Interviewer: The target is the bacterial CRISPR-associated endoribonuclease Cas2: MNILVTYDVNTESPTGQRRLRHVATACKNYGQRVQFSVFECRVNEAQYEALRSQLVSIIDPKLIACGL

The starting nanobody, numbered sequentially along its chain, is: QVQLQESGGGLVQAGGSLRLSCAASGRTFSYYDMGWFRQAPGKEREFVAAIDWDGDLTKYVDSVKGRFTISRDNSKNTVYLEMNSLKPEDTAVYYCGAMRMGYSDDFSPKNFAYWGQGTQVTVSS

Predicted structure:
């Protein structure tokens, strides 16, 4: 399945900047940046749960959209 | 706070080439999406090119596609604009700008937090 990951992380602070880098690293395991604020990831169900678990541990993600 | 300084502008004949540089200091350069803009006298500042903080994604205004290349070297805190096949209508002051990483996909000047002082590019026929 293809999912879009968008994020709302304040990057004015060093903490926010570090979190965005971690989000990007996690997303690049399954996809690529397609817009400056958007990743597209190709995942199966197990990979989706793994990615979601990683993102939750990094930020409070309210921004995952699944496009099929 | 990021401080930006452009260089490499000058006078060149039509069909010629220039390479602009923008050196950054202050906060970590790799945390910013970077862009090049230009402003001719009496005109609004217009978008030319942008590159994401990793260098994975680039965008160009249609009028420069195939002629201009944006790139970045995060180890040197520098963004570049390679300009080839220059035309008189490329004459402008060129500015580099920094946008917070992932802030917007709209490359309006209002979305860029820091700006350089600009470098003049003049293309004679």
């Amino acid at each position: 399945m293809n999912i879009l990951v968008t994020y709302d992380v304040n990057t004015e602070s060093p903490t926010g900047q570090r979190r965005l880098r971690h989000v990007a690293t996690a997303c690049k395991n399954y996809g690529q940046r397609v817009q400056f604020s958007v990743f597209e990831c190709r995942v199966n169900e197990a990979q989706y749960e793994a990615l979601r678990s990683q993102l939750v541990s990094i930020i409070d993600p309210k921004l995952i959209a699944c496009g099929l | 706070q990021v401080q930006l300084q452009e260089s490499g502008g000058g006078l060149v004949q039509a069909g010629g080439s220039l390479r602009l540089s923008c050196a950054a200091s202050g906060r970590t350069f790799s945390y910013y999406d970077m862009g090049w803009f230009r402003q001719a006298p009496g005109k609004e500042r217009e978008f030319v090119a942008a590159i994401d903080w990793d260098g994975d994604l680039t965008k160009y205004v249609d009028s420069v596609k195939g002629r201009f290349t944006i790139s970045r070297d995060n180890s040197k805190n520098t963004v570049y604009l390679e300009m080839n096949s220059l035309k008189p209508e490329d004459t402008a002051v060129y500015y580099c700008g920094a946008m917070r990483m992932g802030y917007s996909d709209d490359f309006s000047p209002k979305n860029f937090a820091y700006w350089g002082q600009g470098t003049q590019v003049t293309v004679s026929s």

Designer: Every structure and outcome here comes from computation, with nothing measured at the bench.

Interviewer: What happens with the nanobody replacements I51L in CDR2 and F107G in CDR3?

Designer: They are predicted to be damaging. Neither the starting design nor this variant docks convincingly, so contacts cannot explain why. The start remains the parent, the design that each new variant builds on and is compared with.

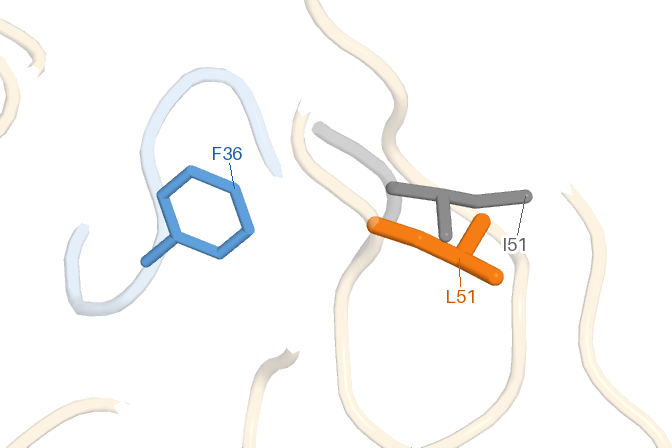
I51L with target Phe36, showing the old side chain in gray, the new in orange and the target in blue. The close-ups each come from a single predicted structure, whose polar contacts are dashed; some don't hold up in repeat predictions, and the text doesn't count them.

Interviewer: And Y32L in CDR1 with R100I in CDR3?

Designer: The pair is predicted to be tolerated, with no real change. Trading an aromatic ring and a positive charge for aliphatic side chains leaves the placement uncertain, and neither is kept.

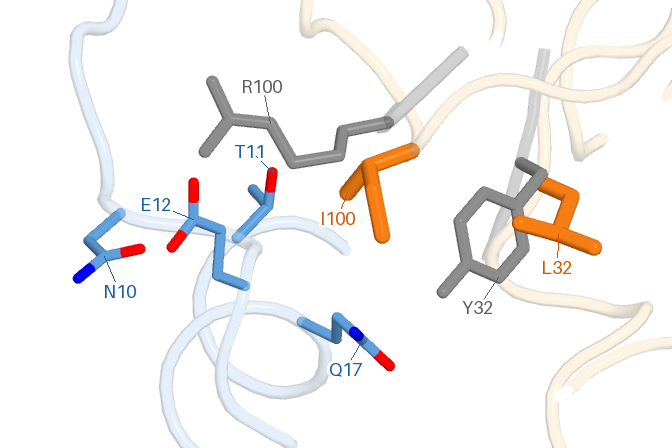
R100I and Y32L with target Asn10, Thr11, Glu12 and Gln17.

Interviewer: What about L57E in CDR2 and G102Q in CDR3?

Designer: That variant is inferior by the score. It adds a charge and removes a flexible glycine, but without a reliable pose the cause is unclear.

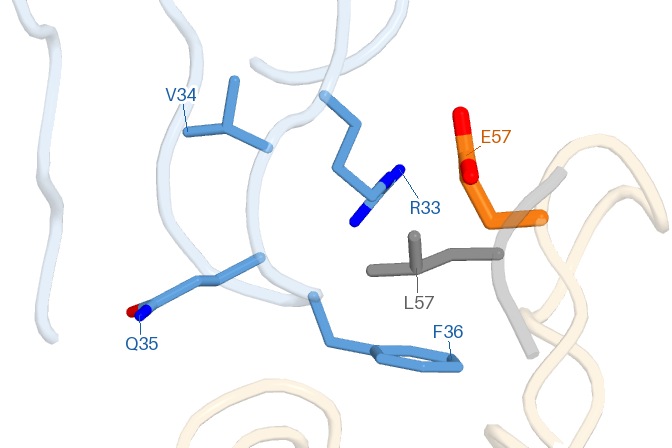
L57E with target Arg33, Val34, Gln35 and Phe36.

Interviewer: Suppose CDR1 takes Y31R and D33F, and CDR2 takes D54K and K59R.

Designer: Together they are predicted to be damaging. The loops become more positive, yet there is still no settled interface to interpret. The parent stays.

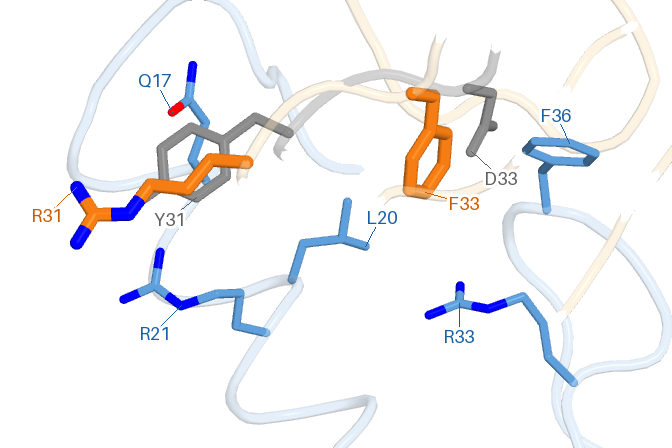
D33F and Y31R with target Gln17, Leu20, Arg21, Arg33 and Phe36.

Interviewer: How do T28N, D52S, D54Y and M101Q fare?

Designer: This variant is superior by the score and becomes the parent. A credible pose appears. In CDR1, Asn28 touches and hydrogen-bonds to target Gln17. In CDR2, Ser52 rests against target Arg33 and Phe36, and Tyr54 against target Lys28. In CDR3, Gln101 hydrogen-bonds to target Thr11. Uncharged side chains may fit these CDR2 sites better than aspartates, though no replacement can be credited alone.

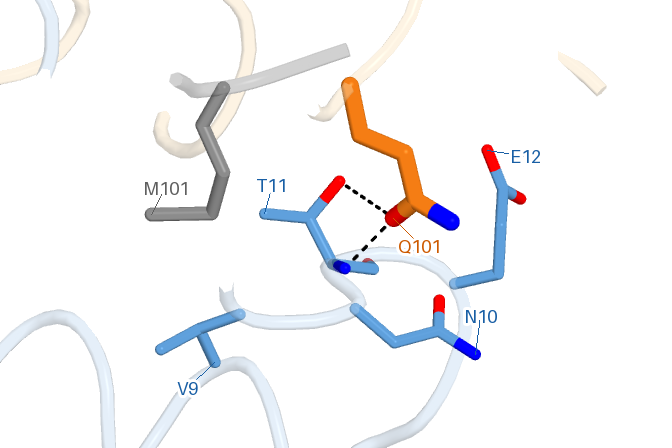
M101Q with target Val9, Asn10, Thr11 and Glu12, the old binder overlaid on the new pose.

Interviewer: What follows from D33P, L57F, Y103W and D105S?

Designer: They are predicted to be severely damaging, and the pose dissolves. In the parent, Asp33 touches target Phe36, Leu57 lies along the target from Arg33 to Phe36, and Tyr103 grazes target Ser37. Asp105 contacts target Gln35 and hydrogen-bonds to the backbone of Phe36. Larger rings might crowd this patch, and serine might fall short of that backbone.

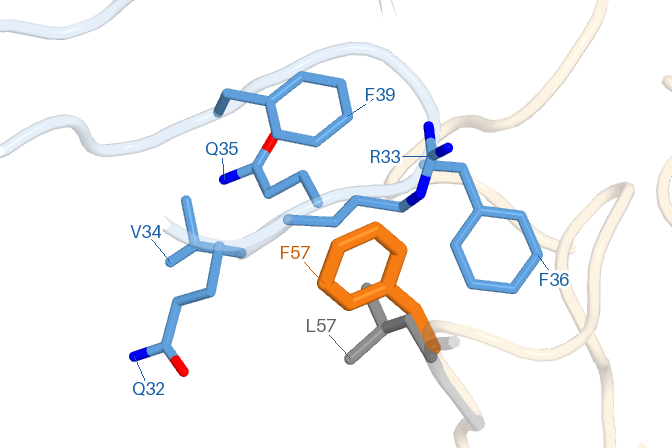
L57F with target Arg33 through Phe36 and Phe39, the variant overlaid on the parent's pose.

Interviewer: And M99R with Q101M, both in CDR3?

Designer: These are predicted to be advantageous, and both carry forward. Arg99 only brushes target Phe36, as methionine does. Restored Met101 hydrogen-bonds to target Thr11 through its backbone, where glutamine uses its side chain, and adds packing against target Thr11, Gln17 and Leu20. A flexible, nonpolar side chain plausibly suits that leucine. Meanwhile, binder Tyr31 gains contact with target Arg21, and Asn28 loses its packing against target Gln17.

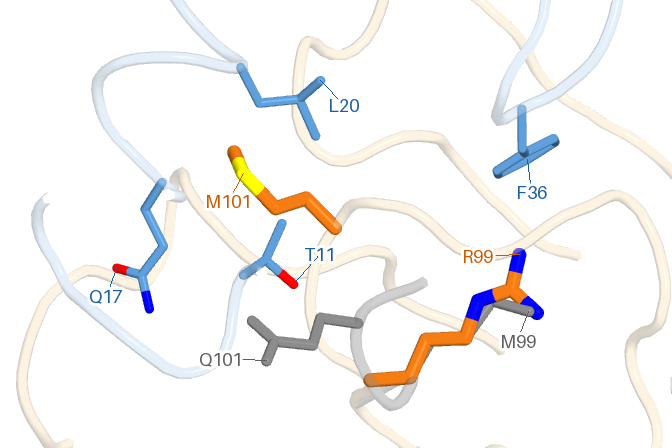
Q101M and M99R with target Thr11, Gln17, Leu20 and Phe36, the old binder overlaid on the new pose.

Interviewer: What do Y31N and Y54K do?

Designer: By the score, the variant is far inferior, and it has no dependable pose. The parent's Tyr31 leans on target Gln17 and Arg21, and Tyr54 on target Lys28. Rings can cover the long stems of such helix side chains. Asparagine offers less surface, and lysine may be repelled by Lys28.

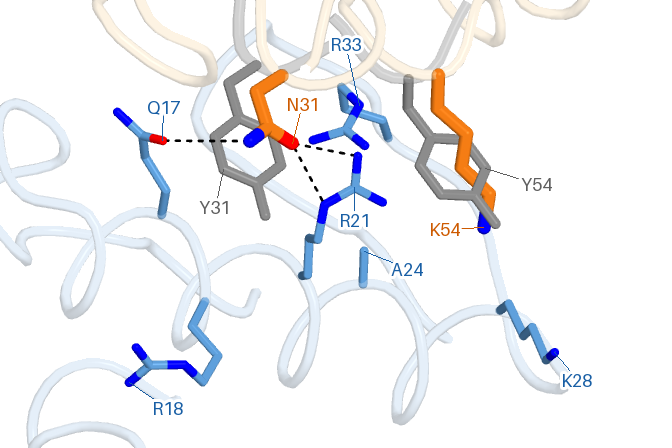
Y31N and Y54K with target Gln17, Arg21, Ala24, Lys28 and Arg33.

Interviewer: How about R100G and S104T in CDR3?

Designer: They are predicted to be strongly advantageous, giving a new parent. Both positions make only glancing contacts: Gly100 adds target Glu12 to Thr11, and Thr104 adds target Asp8 to Phe36 and Ser37. The larger changes are nearby. Binder Tyr32 now touches and hydrogen-bonds to target Glu12. Met101 exchanges its packing and earlier bond with target Thr11 for a backbone-to-backbone hydrogen bond. Glycine may let the loop settle, although its effect cannot be separated from threonine's.

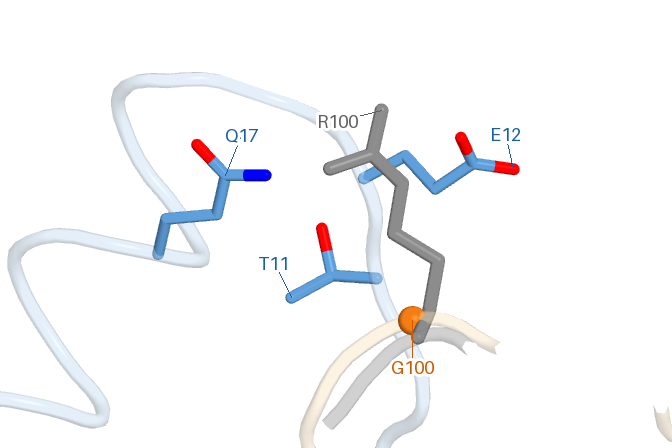
R100G with target Thr11, Glu12 and Gln17.

Interviewer: What comes of D105T and Y114L, also in CDR3?

Designer: Heavy damage is predicted, with no stable placement. Threonine lacks the carboxylate that Asp105 offers the backbone of target Phe36. Tyr114 lies against target Glu12 and hydrogen-bonds to it, which a leucine side chain cannot do. Either loss could matter.

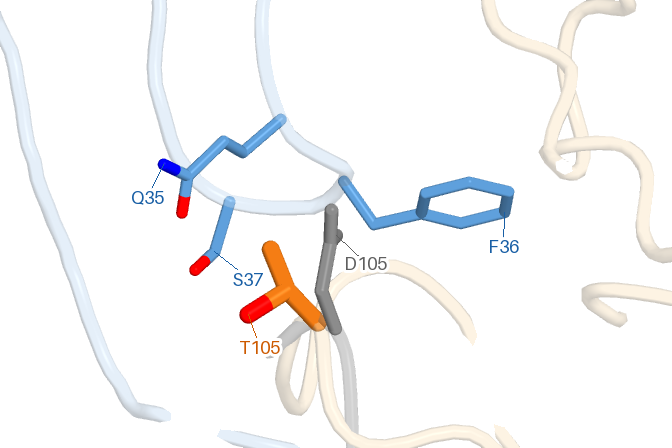
D105T with target Gln35, Phe36 and Ser37, the variant overlaid on the parent's pose.

Interviewer: And S52R with D105K?

Designer: This variant is much inferior by the score, and its docking becomes uncertain. Ser52 sits against target Phe36, where arginine may be too large. Lysine at binder position 105 cannot accept a hydrogen bond as aspartate can.

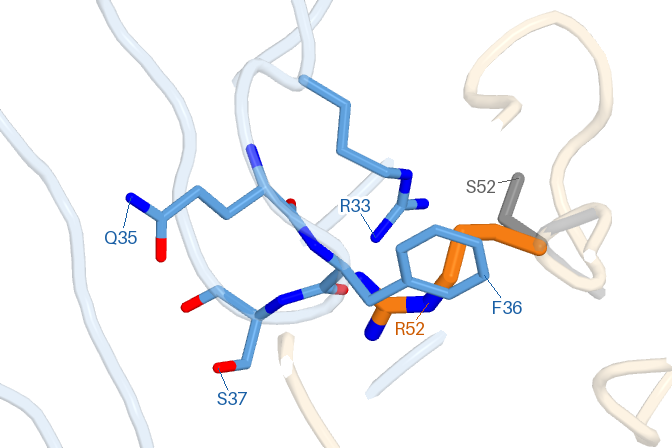
S52R with target Arg33, Gln35, Phe36 and Ser37, the variant overlaid on the parent's pose.

Interviewer: Where do Y31G and M101E lead?

Designer: They are predicted to be very damaging, leaving no trustworthy pose. Glycine removes the ring that covers target Gln17 and Arg21. Glutamate could in principle keep Met101's backbone bond, but would bring a charge to the spot beside target Leu20, probably a poor match.

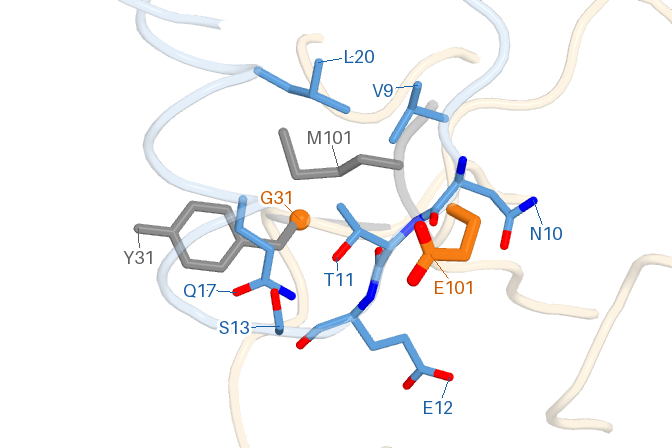
M101E and Y31G with target Thr11, Glu12, Gln17 and Leu20, the variant overlaid on the parent's pose.

Interviewer: What about W53F in CDR2 with D105R?

Designer: The score marks it as far inferior, and the pose is lost. Trp53 spans Leu20, Arg21 and Ala24 on the target's helix, a patch phenylalanine may cover less fully. Arginine also reverses the charge at binder position 105, so the ring change cannot be judged alone.

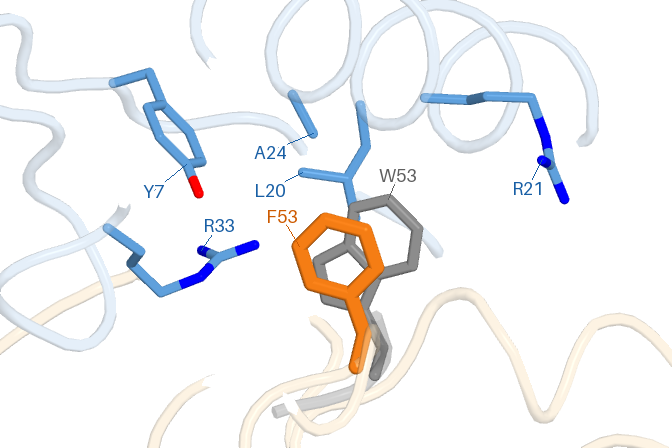
W53F with target Tyr7, Leu20, Arg21, Ala24 and Arg33.

Interviewer: Take Y54E, L57W, G102A and T104H together.

Designer: The set is predicted to be highly damaging, although a pose survives. Glu54 trades tyrosine's packing on target Ala24 and Lys28 for salt bridges to target Lys28 and Arg33. Trp57 touches the same residues as leucine. Ala102 forms backbone hydrogen bonds with target Val9 and Ser37, where glycine makes only light contact, while His104 just skims Ser37.

Elsewhere, binder Ser52 gains target Arg33, and Tyr103 shifts from target Asn10 to Asp8. Tyr31 loses target Arg21, and Met101 its backbone bond with target Thr11. Those losses may outweigh the new polar contacts, but the cause is unresolved.

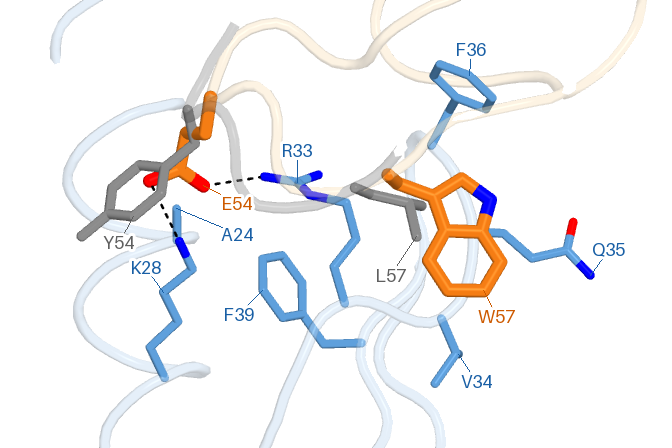
L57W and Y54E with target Ala24, Lys28 and Arg33 through Phe36.

Interviewer: How does L57T with D105H compare?

Designer: It is greatly inferior by the score, with no convincing placement. Threonine is shorter and more polar than Leu57, so may cover less of the target from Arg33 to Phe36. Histidine probably cannot reproduce Asp105's fit against the target backbone.

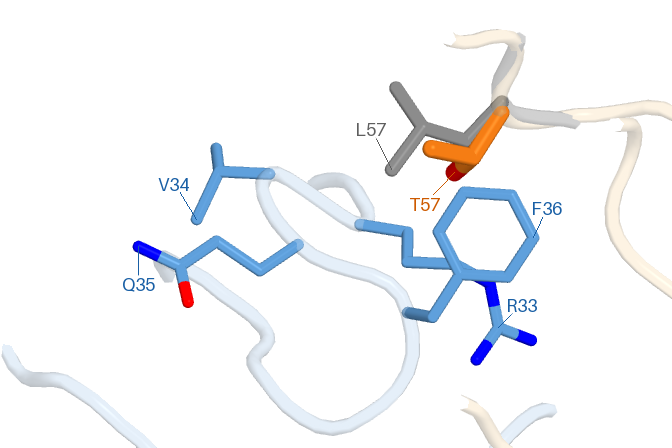
L57T with target Arg33 through Phe36, the variant overlaid on the parent's pose.

Interviewer: And Y32K, W53M, D56E and D105N?

Designer: These are predicted to be severely damaging, and the pose disappears. They replace the Tyr32 ring at target Glu12 and the Trp53 ring on the helix. In CDR2, Asp56 forms salt bridges with target Lys28 and Arg33; glutamate keeps the charge but lengthens the reach. Asparagine keeps Asp105's shape without its charge. Any of these could contribute.

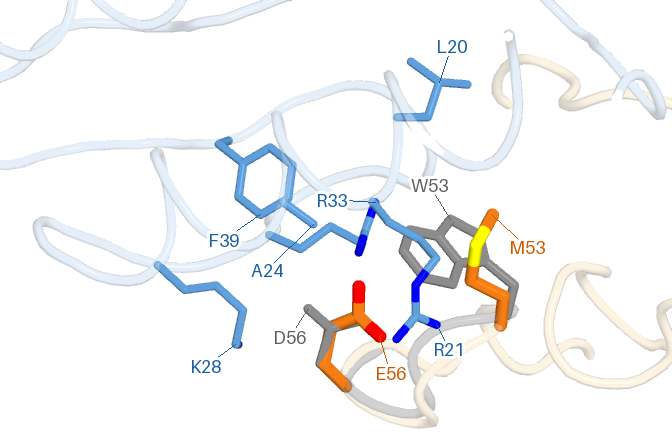
W53M and D56E with target Leu20, Arg21, Ala24, Lys28 and Arg33, the variant overlaid on the parent's pose.

Interviewer: Which design is best overall?

Designer: The one carrying T28N, D52S, D54Y, M99R, R100G and S104T. It is far superior to the start by the score, though its predicted interface is only moderately certain. Its sequence is: QVQLQESGGGLVQAGGSLRLSCAASGRNFSYYDMGWFRQAPGKEREFVAAISWYGDLTKYVDSVKGRFTISRDNSKNTVYLEMNSLKPEDTAVYYCGARGMGYTDDFSPKNFAYWGQGTQVTVSS

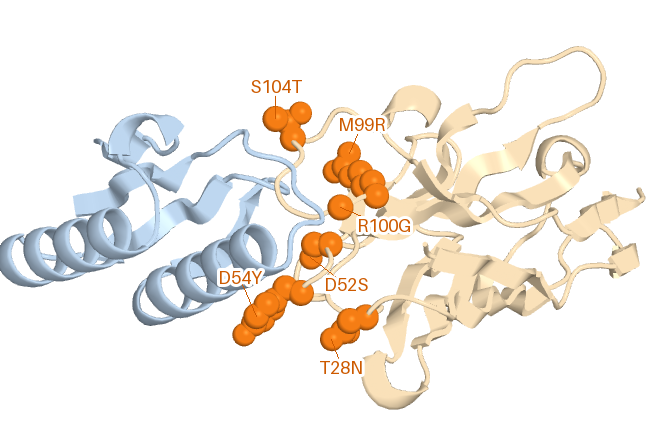
The final complex, with the target pale blue, the binder pale orange and side chains that differ from the start as orange spheres.

Interviewer: What does this target want from a binder?

Designer: The predictions favor broad rings along its helix, supplied by binder Tyr31, Trp53 and Tyr54, with nonpolar Met101 beside target Leu20. Target Phe36 is surrounded by binder Asp33, Ala50, small Ser52, Leu57, Lys59 and Phe107. The favored polar anchors are binder Asp56 at target Lys28 and Arg33, Tyr32 and Tyr114 at target Glu12, and Asp105 at the Phe36 backbone. Gly100 with Thr104 appears to help CDR3 meet the target's Thr11 loop.

The predictions argue against shrinking those rings, crowding position 52 or putting a charge at 54 or 101. Every variant replacing Asp105 loses its pose, though always alongside other replacements, so that warning, like the others, rests on combinations.